# Nanobody variants against a Flavobacterium RelE/ParE toxin

A lone tryptophan marks this site on the target, a type II toxin-antitoxin system RelE/ParE family toxin from Flavobacterium. It sits on a strand near the N-terminus, beside helices that mix hydrophobic and positively charged side chains. All structures here are computed, and every outcome is an assessment of the predicted interface rather than a measurement.

Target: MELKVKWTDFSKNELKNIFEYYKDKASVAIARKLVTGIVNETLRLKLQPTIGQEEELLKNSDKEFRYIVFKNYKIIYFVNSQLNTIEVVDVFDTRQNPIKIKRTK

Starting nanobody: QVQLQESGGGLVQPGGSLRLSCAASGSTSGIRVMGWYRQVPGKERELVATISIDGITNFADSARGRFTISRGNAKNTVYLQMNNLKPEDTAVYYCWSLTGPDDDDRTWGQGTQVTVSS

Backbone model:
Amino acid sequence: MELKVKWTDFSKNELKNIFEYYKDKASVAIARKLVTGIVNETLRLKLQPTIGQEEELLKNSDKEFRYIVFKNYKIIYFVNSQLNTIEVVDVFDTRQNPIKIKRTK
Amino acid sequence: QVQLQESGGGLVQPGGSLRLSCAASGSTSGIRVMGWYRQVPGKERELVATISIDGITNFADSARGRFTISRGNAKNTVYLQMNNLKPEDTAVYYCWSLTGPDDDDRTWGQGTQVTVSS
């Protein structure tokens, strides 16, 4: 069964925010490269869905949140076995205060 | 709006090589990732390899070390170089492209047959 990658509205908005920030601070080309790299990194999860580390700050959730890292970003996800999806729930900039990761739902 | 055309399939003996090509046309400016799936008869399509517009690649375990994926100079063409082919690699190979973050944003080509047999 193929696992399908699906992004939450929150994670899509975070990706958009990353794009807009680097478009303004650097260039469209740099912003597009970064966002494309993040998206491409999530395709690894279709091949190896459990490769990410468990996110310790989200352990009290009813979901087993994991992360993989691309550049300065944690890509927060979980595997939804009932829907056969990999749900990307956040793209978290690791340069900010780690406790803010608890915004992830 | 994106159209994908594969070419390069064919019959080859075990241990041989083939190079598949995929050309994208239409509304290609939004493409983030291109790549290849394959479908063995009676099975679901499976991911083989991906390449981002910046050249970052991913490979399935079955392809790792034997296949390479690359982009053409115009960035709207991708190539899958398949070396040391095995009978297990016999499949229809589909080019695909991704414009958004969700798998539902995929576009598929029509497929090209690869057959590996003596």
């Amino acid at each position: 069964m193929e696992l399908k990658v699906k992004w939450t509205d929150f994670s899509k908005n975070e990706l958009k925010n990353i794009f807009e920030y680097y478009k303004d601070k650097a260039s469209v080309a740099i912003a597009r490269k970064l966002v494309t790299g993040i998206v491409n990194e999530t395709l690894r999860l279709k091949l190896q869905p459990t490769i990410g580390q468990e996110e310790e700050l989200l352990k009290n959730s009813d979901k087993e949140f994991r992360y993989i890292v691309f550049k300065n970003y944690k890509i927060i996800y979980f595997v939804n076995s009932q829907l056969n999806t990999i749900e990307v729930v956040d793209v978290f900039d690791t340069r900010q205060n780690p406790i803010k990761i608890k915004r992830t739902k | 709006q994106v159209q994908l055309q594969e070419s390069g399939g064919g019959l080859v003996q075990p241990g041989g090589s083939l190079r598949l090509s995929c050309a994208a046309s239409g509304s290609t400016s939004g493409i983030r990732v291109m790549g290849w799936y394959r479908q063995v008869p009676g099975k679901e399509r499976e991911l083989v390899a991906t390449i981002s517009i910046d050249g970052i690649t991913n490979f399935a375990d079955s392809a790792r070390g034997r296949f390479t994926i690359s982009r053409g100079n115009a960035k709207n063409t991708v190539y899958l170089q398949m070396n040391n082919l095995k009978p297990e690699d016999t499949a229809v190979y589909y080019c695909w492209s991704l414009t958004g973050p969700d798998d539902d944003d995929r576009t598929w080509g029509q497929g090209t047959q690869v057959t590996v047999s003596s």

Numbering runs sequentially along each chain, without an antibody scheme. At the start, the binder's CDR1 and CDR2 lie along the target helix running from Arg32 to Leu47, while CDR3 reaches the target's Val5, Trp7 and Lys12. Each variant is made from, and compared with, the best design so far, and every swap is in the binder.

## 1. Ile31→Val/Gly100→Leu

The predicted effect of Ile31→Val/Gly100→Leu is to weaken binding. In CDR1, Ile31 makes a backbone hydrogen bond to target Arg32; in CDR3, Gly100 grazes target Val39. Neither replacement holds a steady contact. The binder's Pro101 also loses its hydrogen bond to target Trp7 and its packing on Lys12, so leucine may be reshaping the loop. Both swaps are dropped.

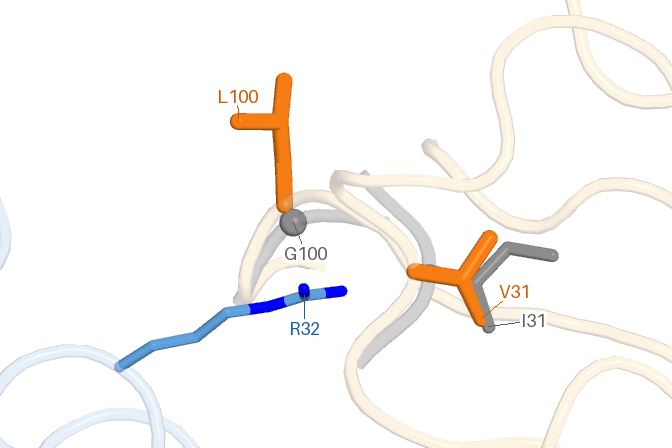
Ile31→Val/Gly100→Leu with target Arg32, showing old side chains in gray, new ones in orange and target residues in blue. Each close-up shows one of several predicted models, with close polar atoms joined by dashes; the discussion ignores those that don't recur across predictions.

## 2. Arg32→Ile/Ile56→Ser/Asp103→Leu

Predicted binding for Arg32→Ile/Ile56→Ser/Asp103→Leu is far weaker than for the best design so far. Ile32 keeps the packing on target Thr36 and adds Val39, while Ser56 is as peripheral as the isoleucine. The big change is in CDR3, where Asp103 hydrogen-bonds to the backbone of target Val5 and forms a salt bridge with Lys46. Leucine gives up both and lands on target Trp7 and Leu15. That displacement is the likeliest cause, though the swaps are not separated.

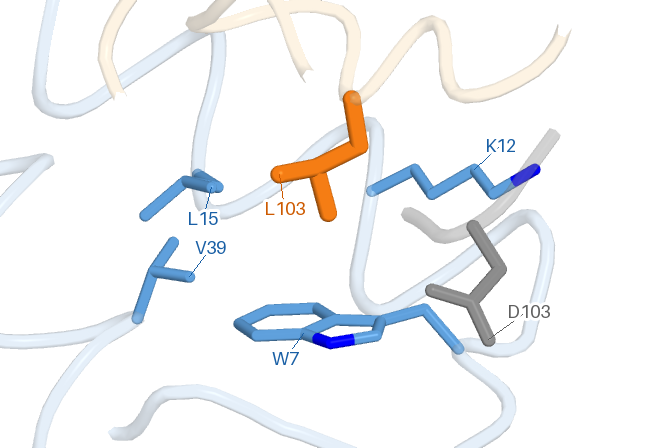
Asp103→Leu near target Trp7, Lys12, Leu15 and Val39, with the old binder laid onto the new pose.

## 3. Arg32→Leu/Arg106→Leu

The prediction classes Arg32→Leu/Arg106→Leu as affinity-neutral. Leu32 packs on target Val39 as well as Thr36. Removing CDR3's Arg106 costs a salt bridge with target Glu2, but also takes a positive charge away from target Lys4 and Lys46. Gains and losses may cancel, and the starting design stays.

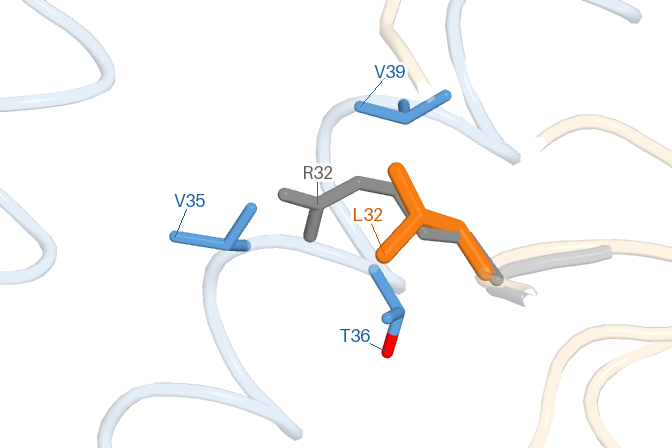
Arg32→Leu beside target Val35, Thr36 and Val39.

## 4. Thr50→Ser/Phe59→Arg/Asp103→Trp

With Thr50→Ser/Phe59→Arg/Asp103→Trp, the nanobody is expected to bind far worse. In the starting design, CDR2's Thr50 hydrogen-bonds to target Asn40 and packs on Leu43, while Phe59 only brushes target Leu47. The variant has no reliable pose, so its contacts cannot be read. A bulky ring in place of Asp103's charge is a plausible culprit, but is not isolated.

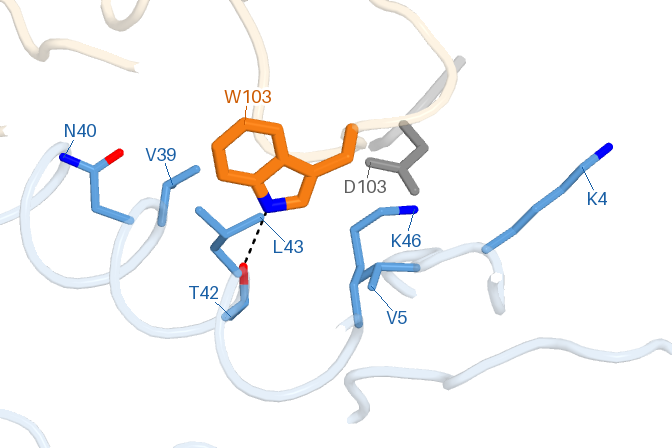
Asp103→Trp with target residues including Lys4, Val5, Leu43 and Lys46.

## 5. Ile51→Thr/Asp103→Phe

What Ile51→Thr/Asp103→Phe does to modelled binding is weaken it. Position 51 in CDR2 goes from no steady contact to a light touch on target Asn40. Phe103 keeps the backbone pairing with target Val5 and packs on Leu43 and Lys46, but cannot make aspartate's salt bridge or side-chain hydrogen bond. The binder's Ile31 also loses its bond to target Arg32. Hydrophobic packing seems a poor substitute for the carboxylate.

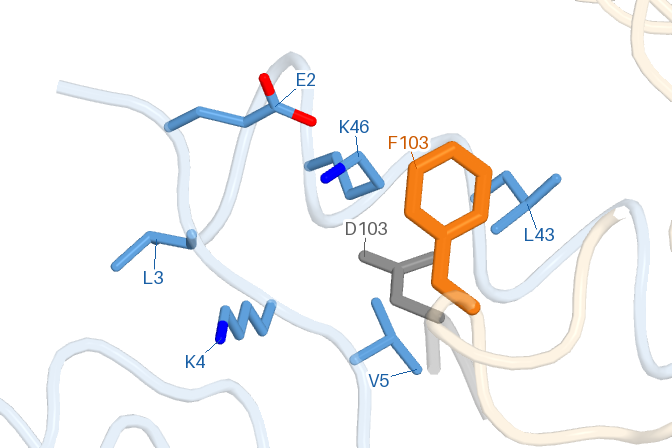
Asp103→Phe among target Lys4, Val5, Leu43 and Lys46.

## 6. Asp54→Glu

Computed binding strength for Asp54→Glu seems level with the best design so far. Both acids pack on target Lys33 from CDR2. The extra methylene keeps the charge and finds no new partner, and the swap is not kept.

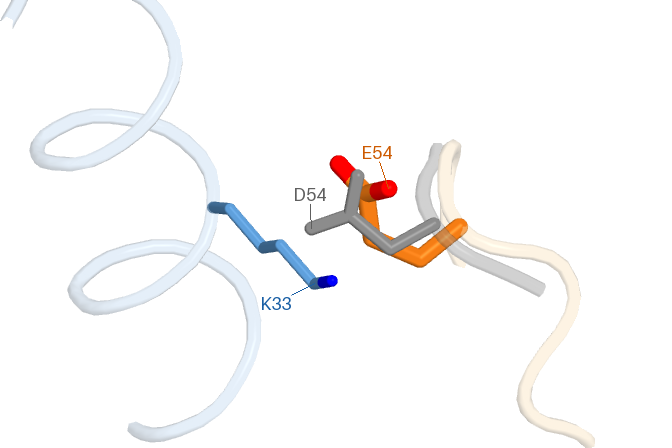
Asp54→Glu next to target Lys33.

## 7. Arg32→Lys/Leu98→Trp

Arg32→Lys/Leu98→Trp is classed as strongly affinity-reducing in the prediction. The original residues pack on target Thr36 and Leu43 respectively, and the variant cannot be placed with confidence. Lysine preserves the charge in CDR1, so suspicion falls more on tryptophan, which may be too large for the base of CDR3.

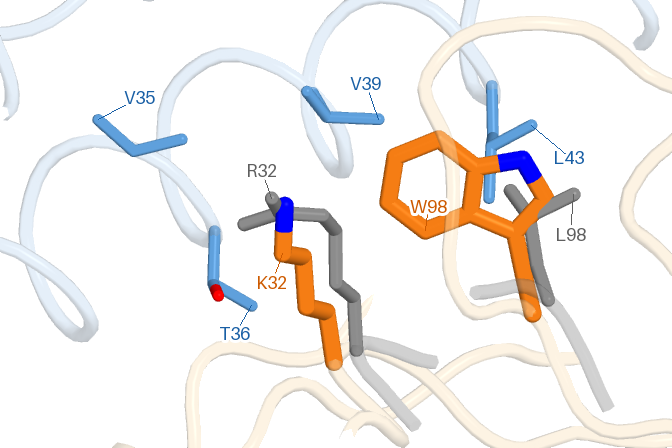
Arg32→Lys/Leu98→Trp with target Val35, Thr36, Val39 and Leu43.

## 8. Trp96→Phe

If Trp96→Phe is made, the nanobody is predicted to bind better. At the start of CDR3, tryptophan packs on target Leu43, whereas phenylalanine has no steady contact in this structure. The binder's Asp104 gains a salt bridge with target Lys4, but that also appears in variants 1 and 5, so the contacts do not fully explain the gain. Perhaps the smaller ring lets the loop settle. This becomes the best design so far.

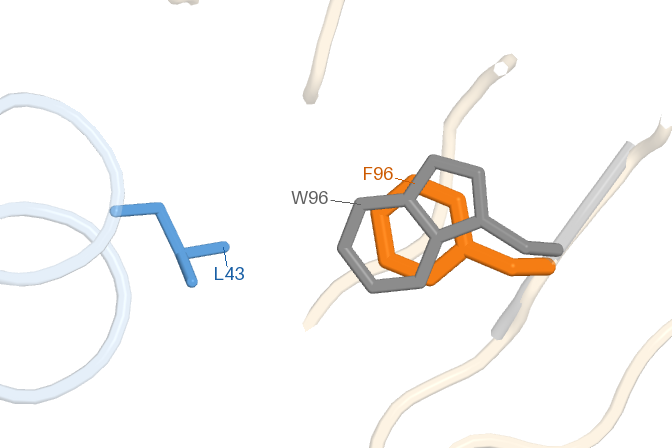
Trp96→Phe beside target Leu43.

## 9. Arg32→His/Val33→Tyr

The expected effect of Arg32→His/Val33→Tyr is weaker binding. His32 adds a hydrogen bond to target Thr36 and packing on Val35. Tyr33, however, only skims target Asn40 and Leu43, where valine packs. The binder's Asn58 and Leu98 also come away from target Arg44 and Leu43, suggesting that the large ring holds the surfaces apart.

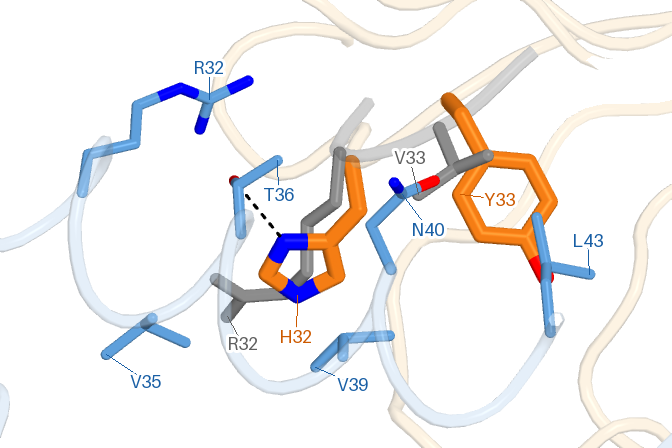
Arg32→His/Val33→Tyr along target Val35, Thr36, Val39, Asn40 and Leu43.

## 10. Leu98→Gln

Predicted binding for Leu98→Gln is much weaker than for the best design so far. Leucine packs on target Leu43, while glutamine makes only glancing contact with it and Val39. The salt bridge from binder Asp104 to target Lys4 goes too. A polar amide probably suits this hydrophobic patch poorly and may support the loop less well.

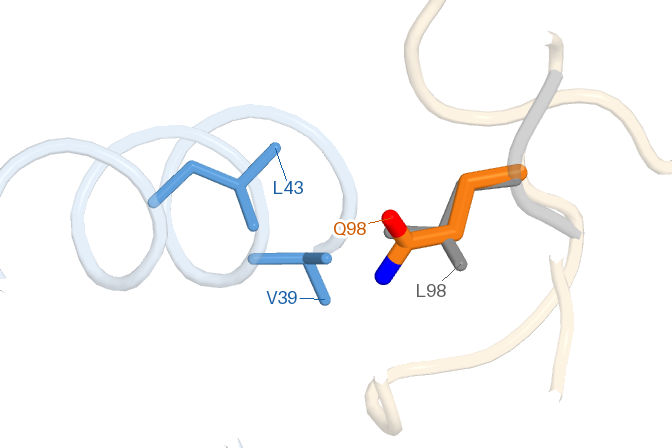
Leu98→Gln facing target Val39 and Leu43.

## 11. Ile56→Val/Phe59→Ile

Ile56→Val/Phe59→Ile comes out as affinity-neutral in the calculation. In CDR2, Val56 loses isoleucine's packing on target Phe70 but retains the backbone hydrogen bond to Asn40. Ile59, like phenylalanine, hardly reaches target Leu47. Neither original side chain seems to contribute much, and the swaps are not carried forward.

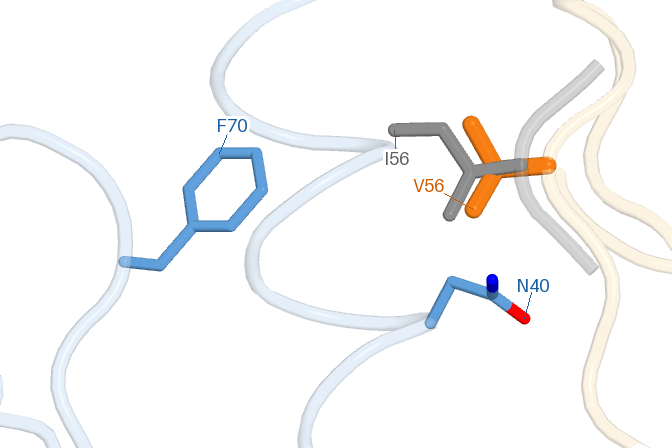
Ile56→Val near target Asn40 and Phe70.

## 12. Asp102→Gln

With Asp102→Gln, the nanobody is expected to bind much worse. This CDR3 aspartate hydrogen-bonds to the backbone of target Trp7 and forms a salt bridge with Lys12. Glutamine, longer and uncharged, keeps neither, and the binder's Val33 and Ser52 lose packing on target Leu43 and Asn40. The short carboxylate appears to anchor more than its own loop.

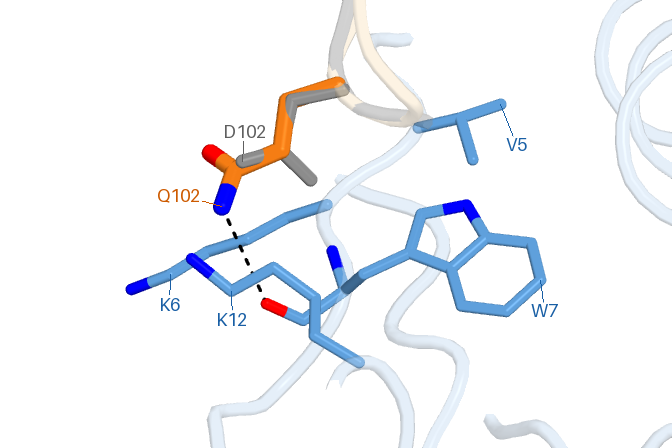
Asp102→Gln with target Val5, Lys6, Trp7 and Lys12.

## 13. Ser29→Gln/Leu98→Thr/Asp102→Arg

What Ser29→Gln/Leu98→Thr/Asp102→Arg does to predicted binding is weaken it severely. No dependable pose emerges. CDR1's Ser29 has only a marginal contact with target Arg32 to lose, but the other swaps hit positions already shown to be sensitive. Threonine offers target Leu43 less hydrophobic surface, and arginine would put a positive charge beside target Lys12. Either could be enough.

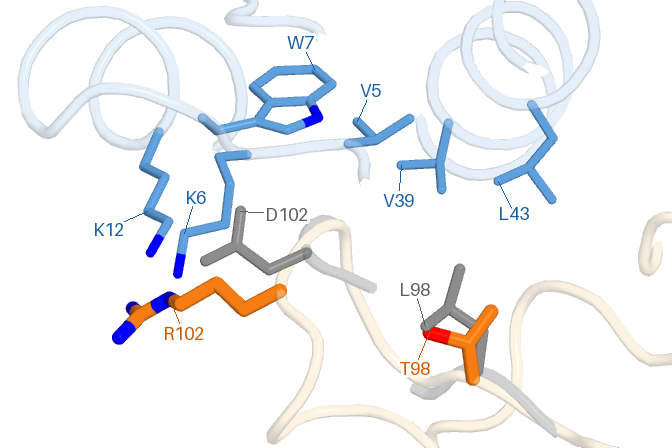
Asp102→Arg and Leu98→Thr near target Trp7, Lys12, Val39 and Leu43, with the variant laid onto the earlier design's pose.

## 14. Leu98→Ile

Modelled binding for Leu98→Ile is far weaker than for the best design so far. Isoleucine still packs on target Leu43, and the only contact lost is binder Asp104's salt bridge with target Lys4, which hardly explains so large a drop. Hydrophobicity alone is evidently insufficient. Branching next to the backbone may disturb a CDR3 shape that leucine supports.

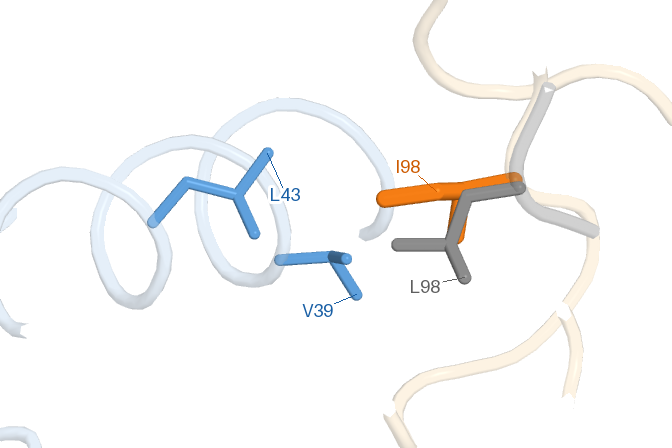
Leu98→Ile against target Val39 and Leu43.

## 15. Thr50→Val/Asn58→Phe/Pro101→Leu

The prediction classes Thr50→Val/Asn58→Phe/Pro101→Leu as affinity-neutral. The two CDR2 swaps give up hydrogen bonds to target Asn40, although Phe58 packs along target Asn40, Arg44 and Leu47. Leu101 covers target Trp7, Lys12 and Leu15 as proline does, without the backbone bond to Trp7. New packing may offset the lost polar contacts, and the Trp96→Phe design stands.

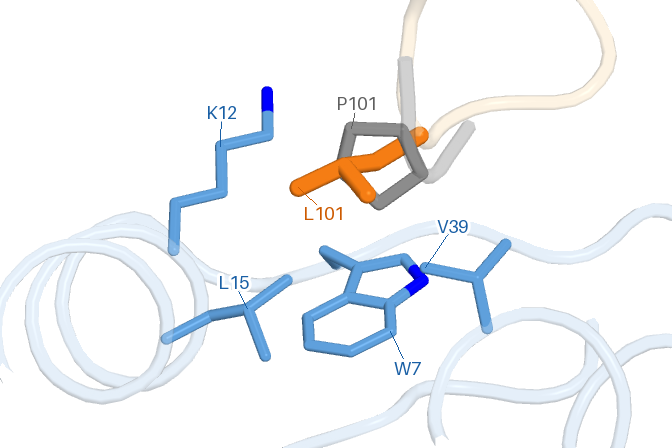
Pro101→Leu among target Trp7, Lys12, Leu15 and Val39.

## 16. Ile53→Thr

If Ile53→Thr is made, the nanobody is predicted to bind about equally well. Isoleucine packs on target Arg32 and Thr36 from CDR2, while threonine just brushes Thr36. The binder's Arg32 also draws near the target's Arg32, a like charge. Neither change appears costly, but the swap is not kept.

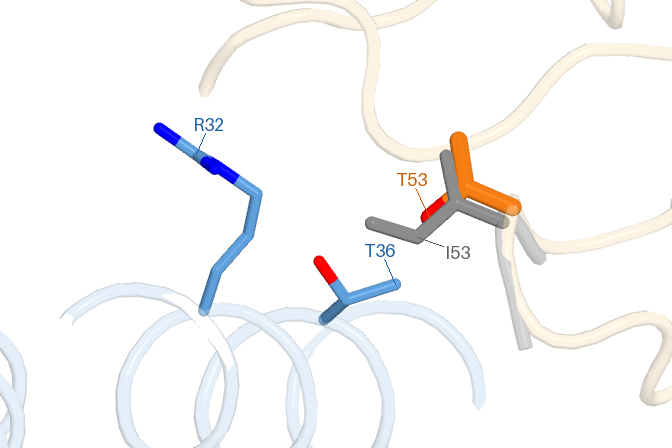
Ile53→Thr beside target Arg32 and Thr36.

## 17. Ser29→Gly/Ile56→Asp

The computed effect of Ser29→Gly/Ile56→Asp is to strengthen binding. Gly29, like serine, lies loosely against target Arg32. Asp56 keeps the backbone hydrogen bond to target Asn40 and loses the packing on Phe70. No new contact explains the gain. An extra negative charge may suit this basic surface, or glycine may relax CDR1. Both swaps join Phe96 in the best design so far.

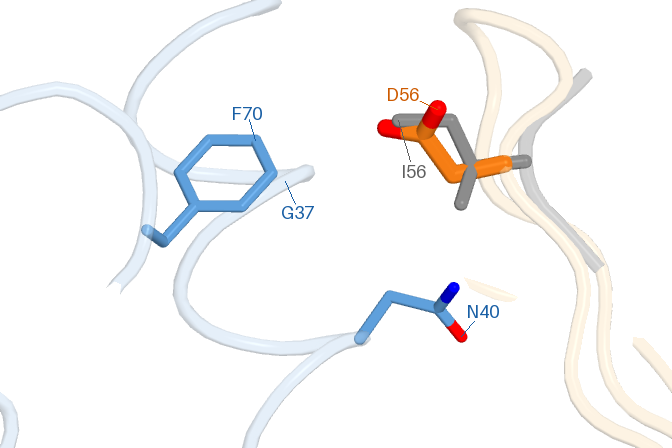
Ile56→Asp near target Gly37, Asn40 and Phe70.

## 18. Asp103→Leu

Predicted binding for Asp103→Leu is far weaker than for the best design so far. The pose becomes uncertain, this time with no other swap to share the blame. Leucine is similar to aspartate in shape, but can neither pair with target Lys46 nor hydrogen-bond to Val5 through its side chain. The carboxylate seems to be what matters, despite target Glu2 nearby.

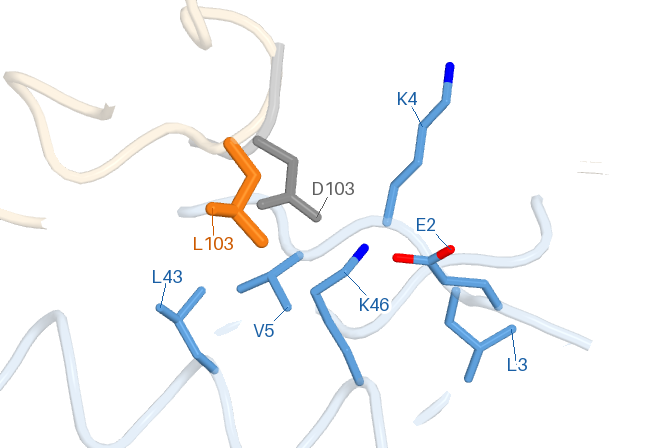
Asp103→Leu with target Glu2, Lys4, Val5, Leu43 and Lys46.

## 19. Ile51→Thr/Ser52→Asp/Pro101→Phe

Ile51→Thr/Ser52→Asp/Pro101→Phe is classed as affinity-enhancing in the prediction. Thr51 stays marginal, while Asp52 extends serine's packing on target Asn40 to Thr36. Phe101 keeps the backbone bond to target Trp7 and the packing on Trp7, Lys12 and Leu15, and also reaches Lys16. The binder's Asp56 now packs on target Phe70, though Leu98 leaves target Leu43. The broad ring and the added acid are both plausible contributors, and all three swaps are kept.

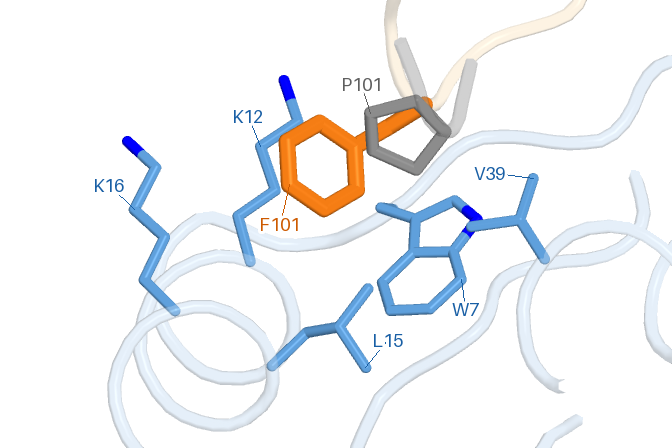
Pro101→Phe among target Trp7, Lys12, Leu15, Lys16 and Val39.

## The resulting design

Variant 19 is the best overall, carrying Ser29→Gly/Ile51→Thr/Ser52→Asp/Ile56→Asp/Trp96→Phe/Pro101→Phe. It is predicted to bind far better than the starting nanobody, with a confidently modelled interface in which Phe96 now packs on target Leu43.

Final sequence: QVQLQESGGGLVQPGGSLRLSCAASGSTGGIRVMGWYRQVPGKERELVATTDIDGDTNFADSARGRFTISRGNAKNTVYLQMNNLKPEDTAVYYCFSLTGFDDDDRTWGQGTQVTVSS

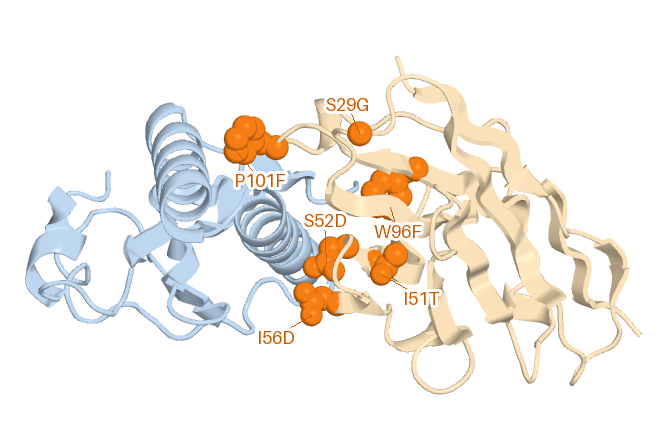
The whole final complex, with the target in pale blue, the binder in pale orange and side chains that differ from the start as orange spheres.

## What this target wants

Above all, the predictions favor two aspartates in CDR3. Asp102 ties the backbone of target Trp7 to Lys12, and Asp103 ties the backbone of target Val5 to Lys46. Next to them, binder position 101 takes a hydrophobic side chain against target Trp7 and Leu15, with phenylalanine in the best design.

Around target Val39 and Leu43, shape seems to count for more than bulk. The predictions favor phenylalanine over tryptophan at binder position 96, leucine specifically at 98 and, less certainly, a small valine at 33.

CDR2 is more forgiving. Its Thr50 and Asn58 hydrogen-bond to target Asn40, and Asp54 pairs with target Lys33. Added aspartates at binder positions 52 and 56 occur in improved variants, though neither is tested alone.

The changes to avoid, on these predictions, are removing either anchoring carboxylate, replacing the binder's Leu98 even with its isomer, and crowding large rings against the target's Leu43 patch.